Researcher: What surface does the binder cover on this target, the phosphatidylglycerol/phosphatidylinositol transfer protein from Agaricales?

The target sequence is: MKFIPTIIAILSLLGATNAQRSFIGNPQDGATVTGGRRTVVQVVRPDSLQGSTEVGIVIGLQSCPITNPFPCAPPNEQVGTILYKGKYKPKLHEQPGRPYQNFTVTIPDADYFVGRAQLSVVRFHLIGAGPSPVLELNNITLNVV

The starting minibinder, 65 residues long, is: QKKLELIELFQVFVEQLRENYKFKNSKDFIKVLRKAYVKFNKKFGKKSPFEALEEVIEEVIKELQ

In silico complex, binder last:
């Protein structure tokens, strides 16, 4: 039932899973980008009551041409060519609860990357009293021209 | 090629950790890092590379606290 009790439970579950997990807000999955040009990678971290310590972020690009009968390599195995490495300090903007940081990266201008490519973002942060390291992986597919 | 990329990632993450996490016993960092390189190499090919990276990084944190 989409009345108050059901909607609250569904929204709470979705909110809990989204509140801690970062995601790539730009580019969109399947977006076209041009080799040799700059592209903005937006990494969003929704607000959460659970604290964490940001350590760093890596953004990589891996060629995975459509002629390969298998999907792109899982991001937990490799990130390809590193396009960015540095700190992650998301800030609030217009939308409450949606802090983010934009990273301007240059798409490699090489034939190797033309076609289907996987953009990976690895967010390195620490959680808990240990603290425990987490390499949080997000990826999208790009069409590189 | 894959192993070299993962060694590069290991170096990036360890440097990020050193820059952004305050260890109680920083004088042992080079010694701990050398041990971590050996452990990472032993884990390579036996489990997911990022699982191996997380495990080795966790051991670095534990040894330097």
């Amino acid at each position: 039932m989409k009345f108050i009790p059901t909607i609250i439970a569904i929204l709470s579950l979705l909110g809990a899973t989204n509140a801690q997990r970062s995601f790539i807000g730009n580019p969109q999955d399947g977006a076209t980008v041009t080799g040799g040009r700059r592209t903005v990678v937006q990494v969003v971290r929704p607000d959460s009551l659970q604290g964490s310590t940001e350590v760093g972020i890596v953004i990589g690009l891996q060629s995975c041409p459509i002629t390969n009968p298998f999907p792109c390599a899982p991001p937990n195995e490799q990130v390809g060519t590193i396009l960015y490495k540095g700190k992650y300090k998301p800030k609030l903007h217009e939308q409450p609860g949606r802090p983010y940081q934009n990273f301007t990266v240059t798409i490699p201008d090489a034939d190797y990357f033309v076609g289907r490519a996987q953009l990976s973002v690895v967010r390195f942060h620490l959680i808990g009293a240990g603290p425990s390291p987490v390499l949080e992986l997000n990826n999208i597919t790009l069409n590189v021209v | 090629q894959k192993k070299l990329e993962l060694i590069e990632l290991f170096q990036v993450f360890v440097e990020q950790l050193r820059e952004n996490y305050k260890f109680k016993n920083s004088k042992d960092f080079i010694k701990v890092l050398r041990k971590a390189y050996v452990k990472f190499n032993k884990k390579f090919g036996k489990k997911s590379p990022f699982e191996a990276l997380e495990e080795v990084i966790e051991e670095v944190i534990k040894e330097l606290q």

Modeller: It covers a largely hydrophobic face of strands, including target Val58, Val122, Phe124 and Leu135, and the bordering loops, one of which carries Asn76 and Glu77. Binder helices 1 and 3 lie across it. Every structure and binding outcome here is a prediction, with no measurement behind it. Each round's mutations are made on the incumbent, the best design so far, and judged against it.

Researcher: What happens with E5R, L17I, Y21F and E58D?

Modeller: Predicted binding is greatly reduced. On helix 1, Arg5 reaches target Gly80, while Ile17 and Phe21 retain target Phe124 and Leu126. Asp58 on helix 3 still meets target Pro133. Binder Gln16 loses its hydrogen bond to the target's Ile57 backbone, but such modest changes hardly explain the drop.

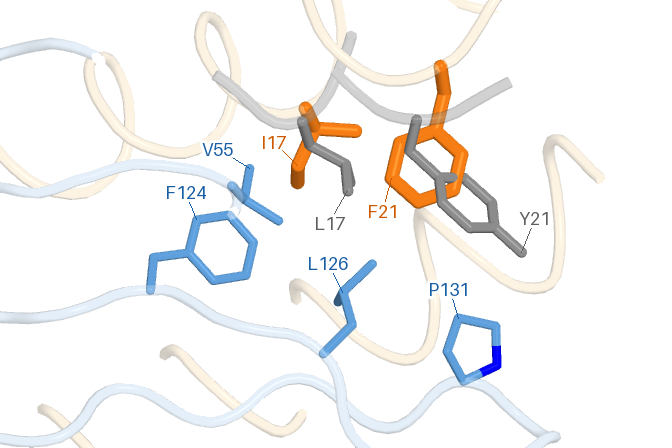
Y21F and L17I, with old side chains gray, new ones orange, and target Val55, Phe124, Leu126 and Pro131 blue. Dashes in these pictures mark polar contacts in a single prediction; only those that persist from model to model count as bonds in the text.

Researcher: And E8I, L17F, P49V and Q65I?

Modeller: They leave predicted binding sharply reduced. Originally, binder Leu17 rests on target Phe124, Pro49 on target Glu77, and Gln65 hydrogen-bonds to the target's Gly130 backbone. The variant cannot be placed reliably, so its contacts are unknown.

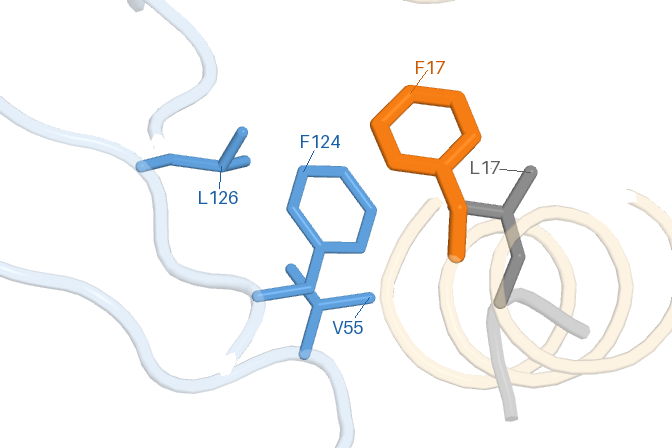
L17F beside target Val55, Phe124 and Leu126.

Researcher: How about N20D, F50Y, E54A and I57K?

Modeller: Predicted binding is much reduced, with no dependable placement. Binder Ile57 had covered target Phe124 and Pro133, where a lysine's charge may be costly to bury. Alanine also cannot reproduce binder Glu54's side-chain hydrogen bond to the target's Leu135 backbone. Neither effect is isolated.

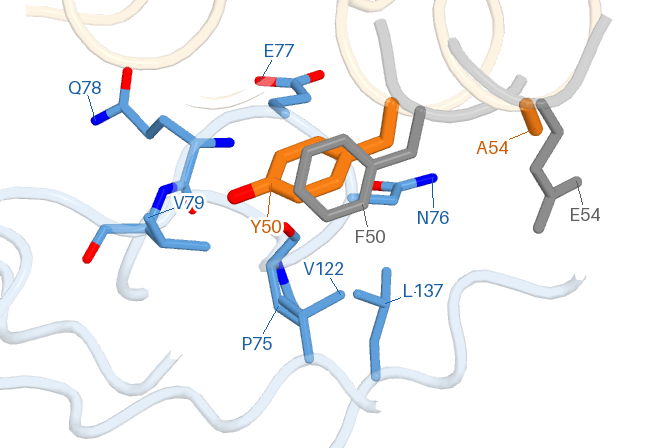
F50Y and E54A, overlaid on the earlier pose, near target Asn76, Val122 and Leu137.

Researcher: What do E5K, Q16S, P49S and I61G do?

Modeller: Predicted binding is heavily reduced, and the binder sits differently. Its Gln16 had hydrogen-bonded to the backbone of target Ile57 and Gly86; Ser16 instead touches target Val55. On helix 3, Ser49 and Gly61 make no lasting contact, plausibly because too little side chain remains.

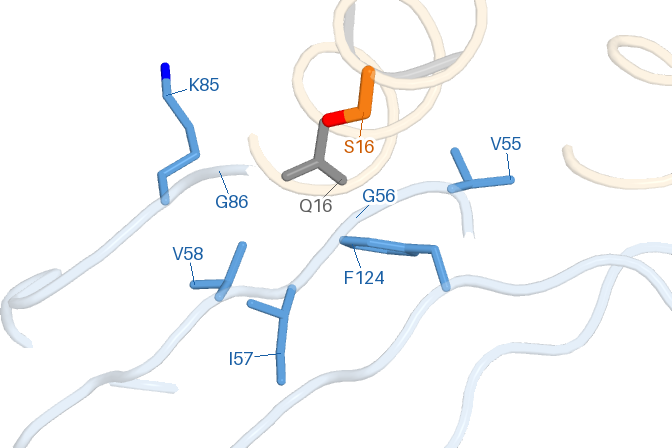
Q16S among target Val55, Gly56, Ile57 and Gly86.

Researcher: What about L9V with Q65W?

Modeller: The pair leaves predicted binding greatly reduced. Binder position 9 moves from target Val79 to Val58. At the binder's tail, tryptophan leans on target Pro131, replacing the hydrogen bond to Gly130. Binder Gln16 and Asn20 also lose contacts, suggesting that the effects spread along helix 1.

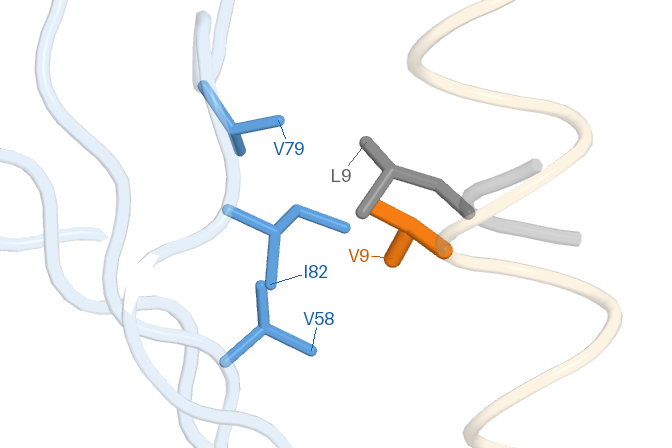
L9V near target Val58, Val79 and Ile82.

Researcher: And K2I, L9V, F13L and I57V together?

Modeller: Predicted binding is reduced by a wide margin. Binder Lys2's salt bridge to target Glu77 disappears. Leu13, on helix 1, keeps target Phe124 and Leu135 but misses Val58 and Val122, which phenylalanine reaches. The smaller side chains probably underfill this hydrophobic face.

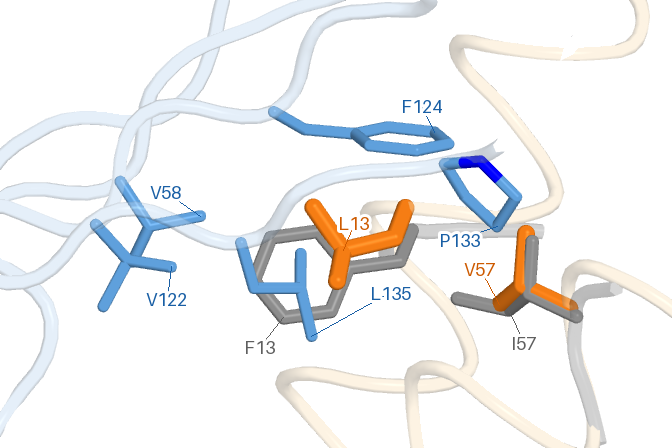
F13L and I57V with target Val58, Val122, Phe124, Pro133 and Leu135.

Researcher: How do Q16F and E54Q fare?

Modeller: Predicted binding is strongly reduced. Binder Phe16 trades hydrogen bonds for packing against target Thr53, Val55 and Leu126, while Gln54 keeps the bond to target Leu135. The binder shifts, pulling its Phe13 off target Val58 and Val122, which may outweigh the new packing.

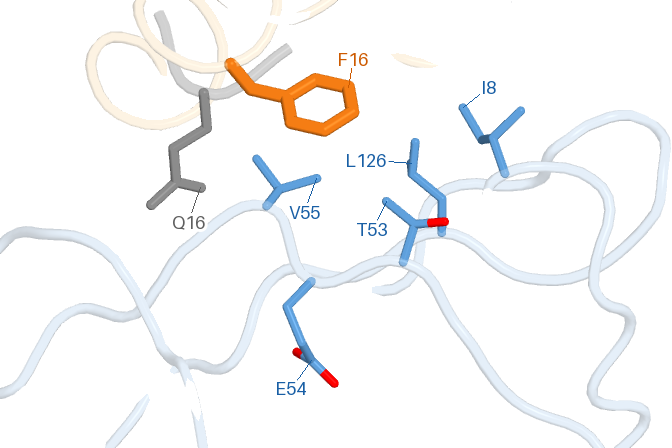
Q16F near target Thr53, Val55 and Leu126, with the old binder overlaid on the new pose.

Researcher: What comes of E8A and P49L?

Modeller: Predicted binding is reduced. Binder Glu8 only grazes target Ile82, and alanine loses even that. Leu49 meets target Glu77 just as proline does, so the contacts offer no clear cause.

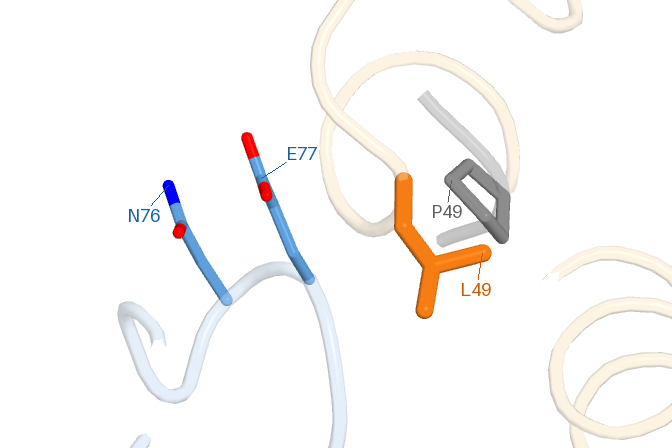
P49L beside target Asn76 and Glu77.

Researcher: And L53A, E54R, I57H and E58D, all on helix 3?

Modeller: Here predicted binding is severely reduced, and no trustworthy arrangement emerges. The original residues cover target Phe124 and the stretch from Pro133 to Leu135. Shrinking binder Leu53 and making position 57 polar plausibly strips away hydrophobic cover.

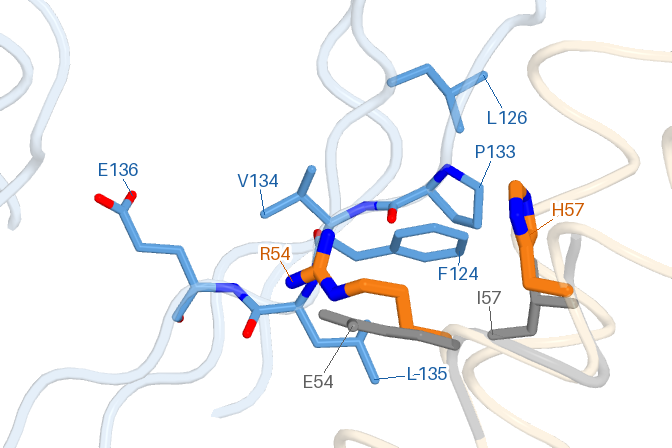
I57H and E54R, overlaid on the earlier pose, by target Phe124, Pro133, Val134 and Leu135.

Researcher: What about F50V with I57F?

Modeller: That round gives reduced predicted binding. Binder Val50 keeps target Asn76 and Leu137 but exchanges Val122 for Leu135. Binder Phe57 meets the same target residues as isoleucine, Phe124 and Pro133, so its extra bulk finds no new partner.

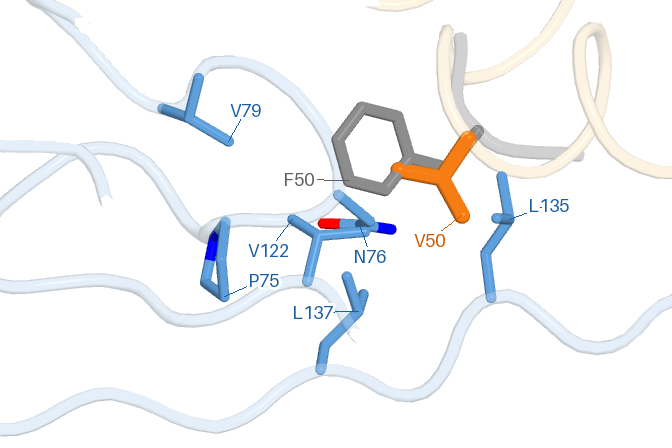
F50V among target Asn76, Val122, Leu135 and Leu137.

Researcher: And L17M with I57W?

Modeller: Predicted binding is reduced, although binder Met17 adds target Val55 and Leu126 to its Phe124 contact. Binder Trp57 stays on target Phe124 and Pro133. Alongside the previous round, this suggests that large rings fit position 57 poorly, though neither appears alone.

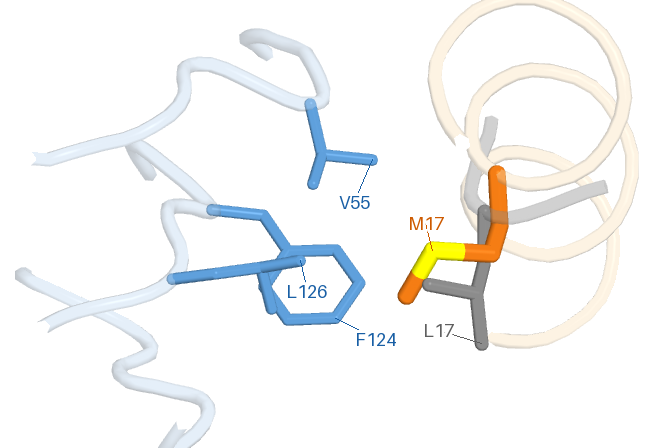
L17M with target Val55, Phe124 and Leu126.

Researcher: What follows from F13V and I61V?

Modeller: Reduced predicted binding. Binder Val13 loses target Val58 and Val122, as leucine does there, and Val61 keeps target Pro131 but loses Pro133. Both valines appear too short to span their patches.

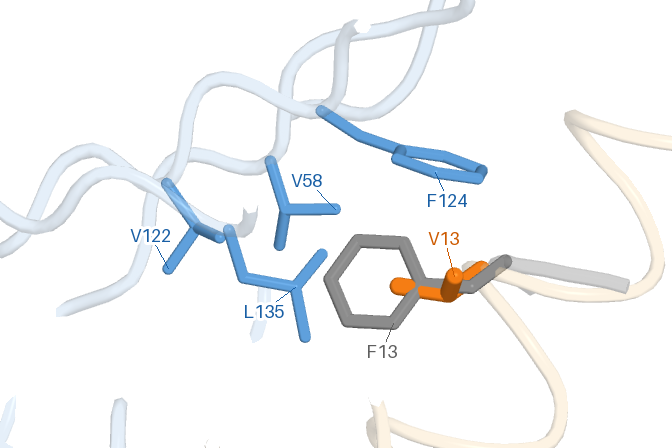
F13V facing target Val58, Val122, Phe124 and Leu135.

Researcher: How about F13L, L17I, E54D and E58F?

Modeller: Predicted binding is greatly reduced, and the binder's position is too uncertain to read contacts. Its Phe13 and Leu17 had shared target Phe124, while its Glu54 and Glu58 lay along target Pro133 to Leu135. Disturbing both helices may leave neither well seated.

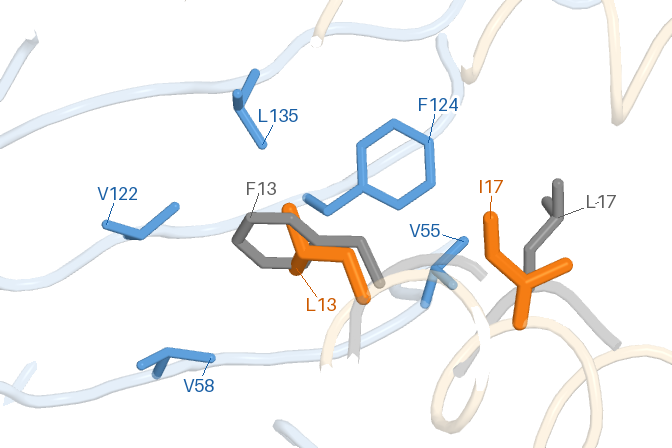
F13L and L17I near target Val55, Val58, Phe124 and Leu135.

Researcher: What do V12F and E54N give?

Modeller: Together they leave predicted binding reduced. On helix 1, Phe12 extends beyond target Lys85 to Val58 and Gly86. Binder Asn54, however, only skims target Pro133 to Leu135, giving up glutamate's packing and hydrogen bond. A loss on one helix could be masking a gain on the other.

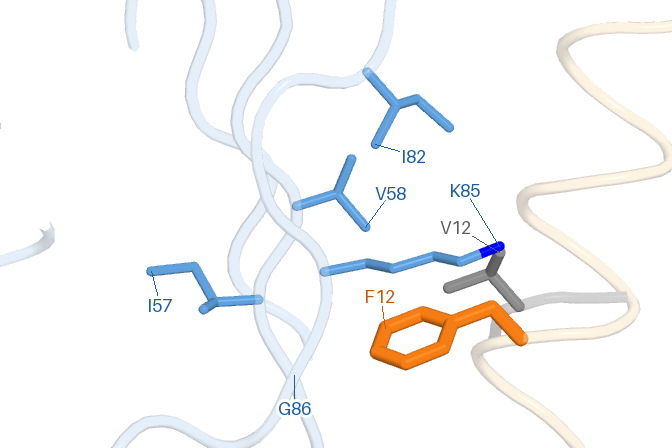
V12F beside target Val58, Lys85 and Gly86.

Researcher: And L6W with I57L?

Modeller: Predicted binding is improved, and this becomes the incumbent. On helix 1, Leu6 scarcely reaches target Glu77, whereas Trp6 lies against target Asn76, Glu77 and Val79 and hydrogen-bonds to the Glu77 backbone. Tryptophan's broad ring and NH donor probably suit this partly polar loop. Binder Glu5 also gains bonds to the target's Val79 and Gly80 backbone. Binder Leu57 keeps target Phe124 but loses Pro133, and Gln16's bond to target Ile57 goes, so that bond seems dispensable. The mutations' separate contributions are unknown.

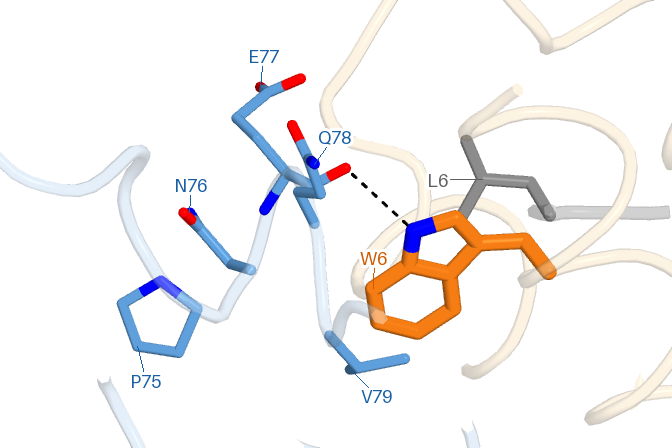
L6W along target Asn76, Glu77, Gln78 and Val79.

Researcher: On that background, what about L17V, S48E, L53F and I61L?

Modeller: Predicted binding is sharply reduced, without a credible docking arrangement. In the incumbent, these binder positions touch target Val55, Asn76, Leu135 and the Pro131 region, respectively. Most of the swaps stay hydrophobic, so shape may matter, but the new charge at loop position 48 could too.

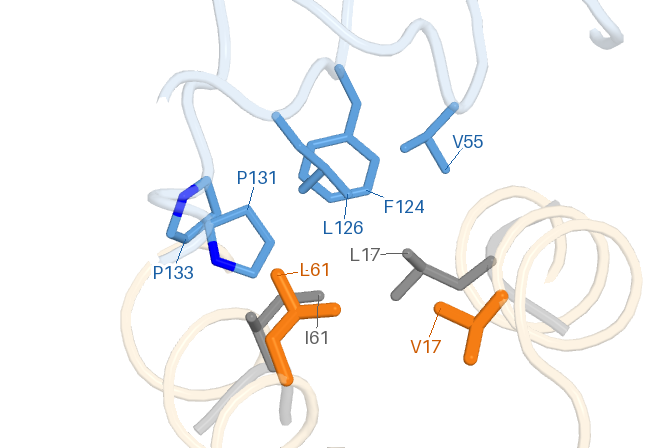
I61L and L17V with target Val55, Leu126, Pro131 and Pro133.

Researcher: How do E5Q and F50Y do?

Modeller: Predicted binding is reduced. Binder Gln5 retains the hydrogen bonds to target Val79 and Gly80, and Tyr50 adds bonds to the backbone of target Leu135 and Glu136. The contacts do not explain the decline; in general, a new hydrogen bond must repay the cost of shedding water.

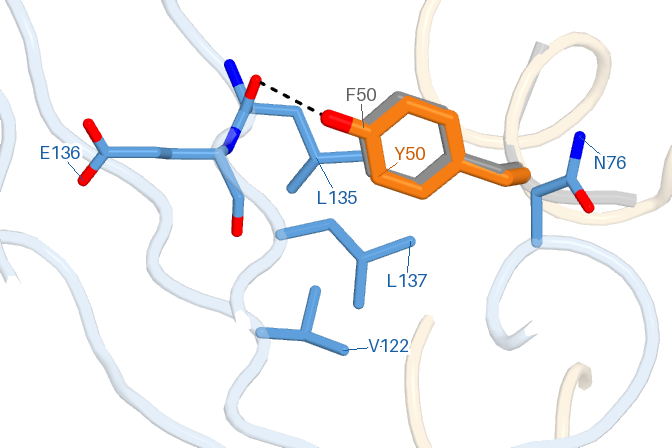
F50Y near target Asn76, Leu135, Glu136 and Leu137.

Researcher: And V12F, D28K, F50E and E54F?

Modeller: Predicted binding is greatly improved, and all four pass into the incumbent. Binder Phe12 adds target Gly56 and Gly86 to Val58 and Lys85; glycines leave backbone exposed for a flat ring to cover. Binder Phe54 spans target Pro133 and Leu135, a nonpolar patch where glutamate met only Leu135. Binder Glu50 preserves the backbone-to-backbone hydrogen bond with target Asn76 and most of the packing, while Lys28 on helix 2 has no persistent contact. Binder Gln16 and Glu19 now engage target Lys87. The new rings plausibly help, but none of these mutations is isolated, and V12F lost earlier alongside E54N.

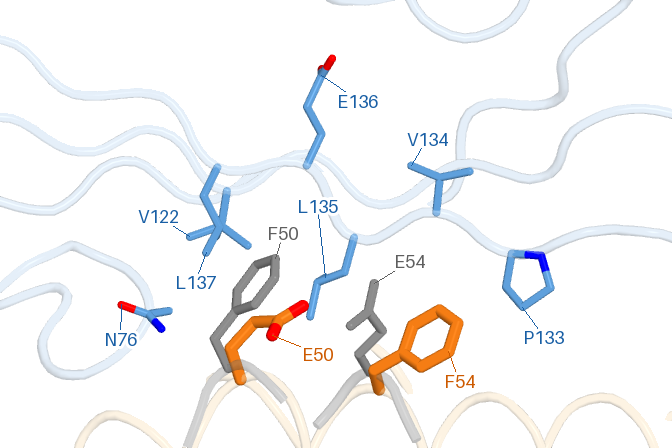
F50E and E54F against target Asn76, Pro133, Leu135 and Leu137.

Researcher: What happens with F13W and E50K?

Modeller: Predicted binding is much reduced. Binder Trp13 keeps phenylalanine's partners and adds target Ile57, but binder Leu9 loses target Ile82 and Val122, and Phe12 loses target Gly56. The larger ring may crowd its neighbours. Binder Lys50 keeps glutamate's contacts and bonds to the target's Leu135 backbone, though the charge reversal could also be costly.

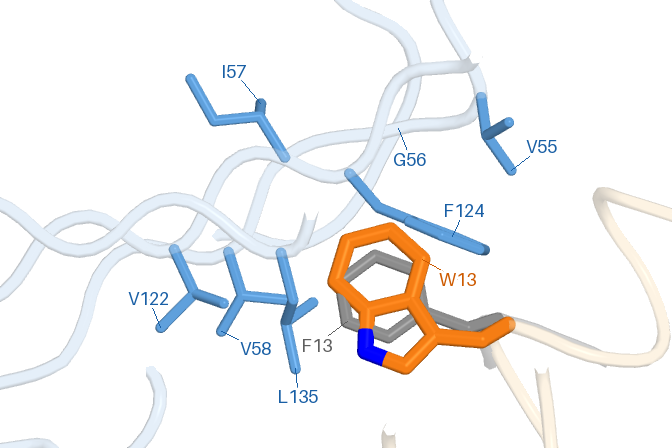
F13W among target Gly56, Ile57, Val58, Val122 and Phe124.

Researcher: Which design comes out best overall?

Modeller: The one carrying L6W, V12F, D28K, F50E, E54F and I57L. Its predicted binding is greatly improved over the start, and its interface is modelled with confidence.

Its sequence is: QKKLEWIELFQFFVEQLRENYKFKNSKKFIKVLRKAYVKFNKKFGKKSPEEALFEVLEEVIKELQ

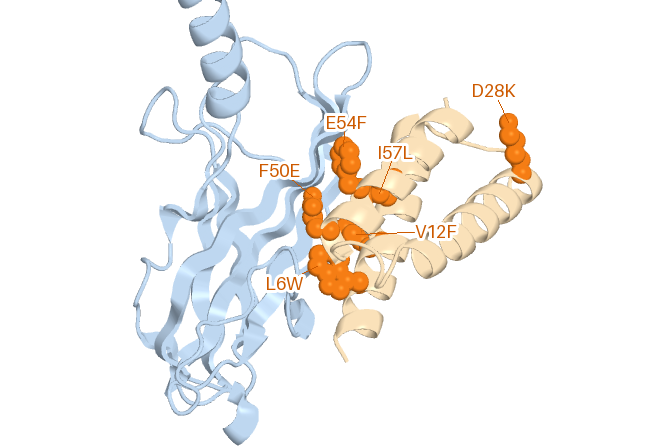
The whole final complex, with the target pale blue, the binder pale orange, and side chains that differ from the start as orange spheres.

Researcher: So what does this target want from a binder?

Modeller: The predictions favor closely fitted hydrophobic cover with polar contacts around it, though every lesson comes from combined mutations. On binder helix 1, that means tryptophan at 6 against the target's Asn76 to Val79 loop, and phenylalanines at 12 and 13 over the strands, flanked by Leu9 and Leu17. On helix 3, they favor Leu53, Phe54, Leu57 and Ile61 over target Phe124, Pro131, Pro133 and Leu135. Binder position 50 bonds through its backbone and need not be aromatic.

Around the rim, they favor binder Lys2 opposite target Glu77, binder Glu5 at the target's Gly80 backbone, and binder Glu8, Gln16 and Glu19 facing target Lys85 and Lys87. They disfavor designs that shrink or enlarge binder Phe13, shorten Leu9 or Ile61, replace Gln16 or Leu17, or put a ring or charge at 57.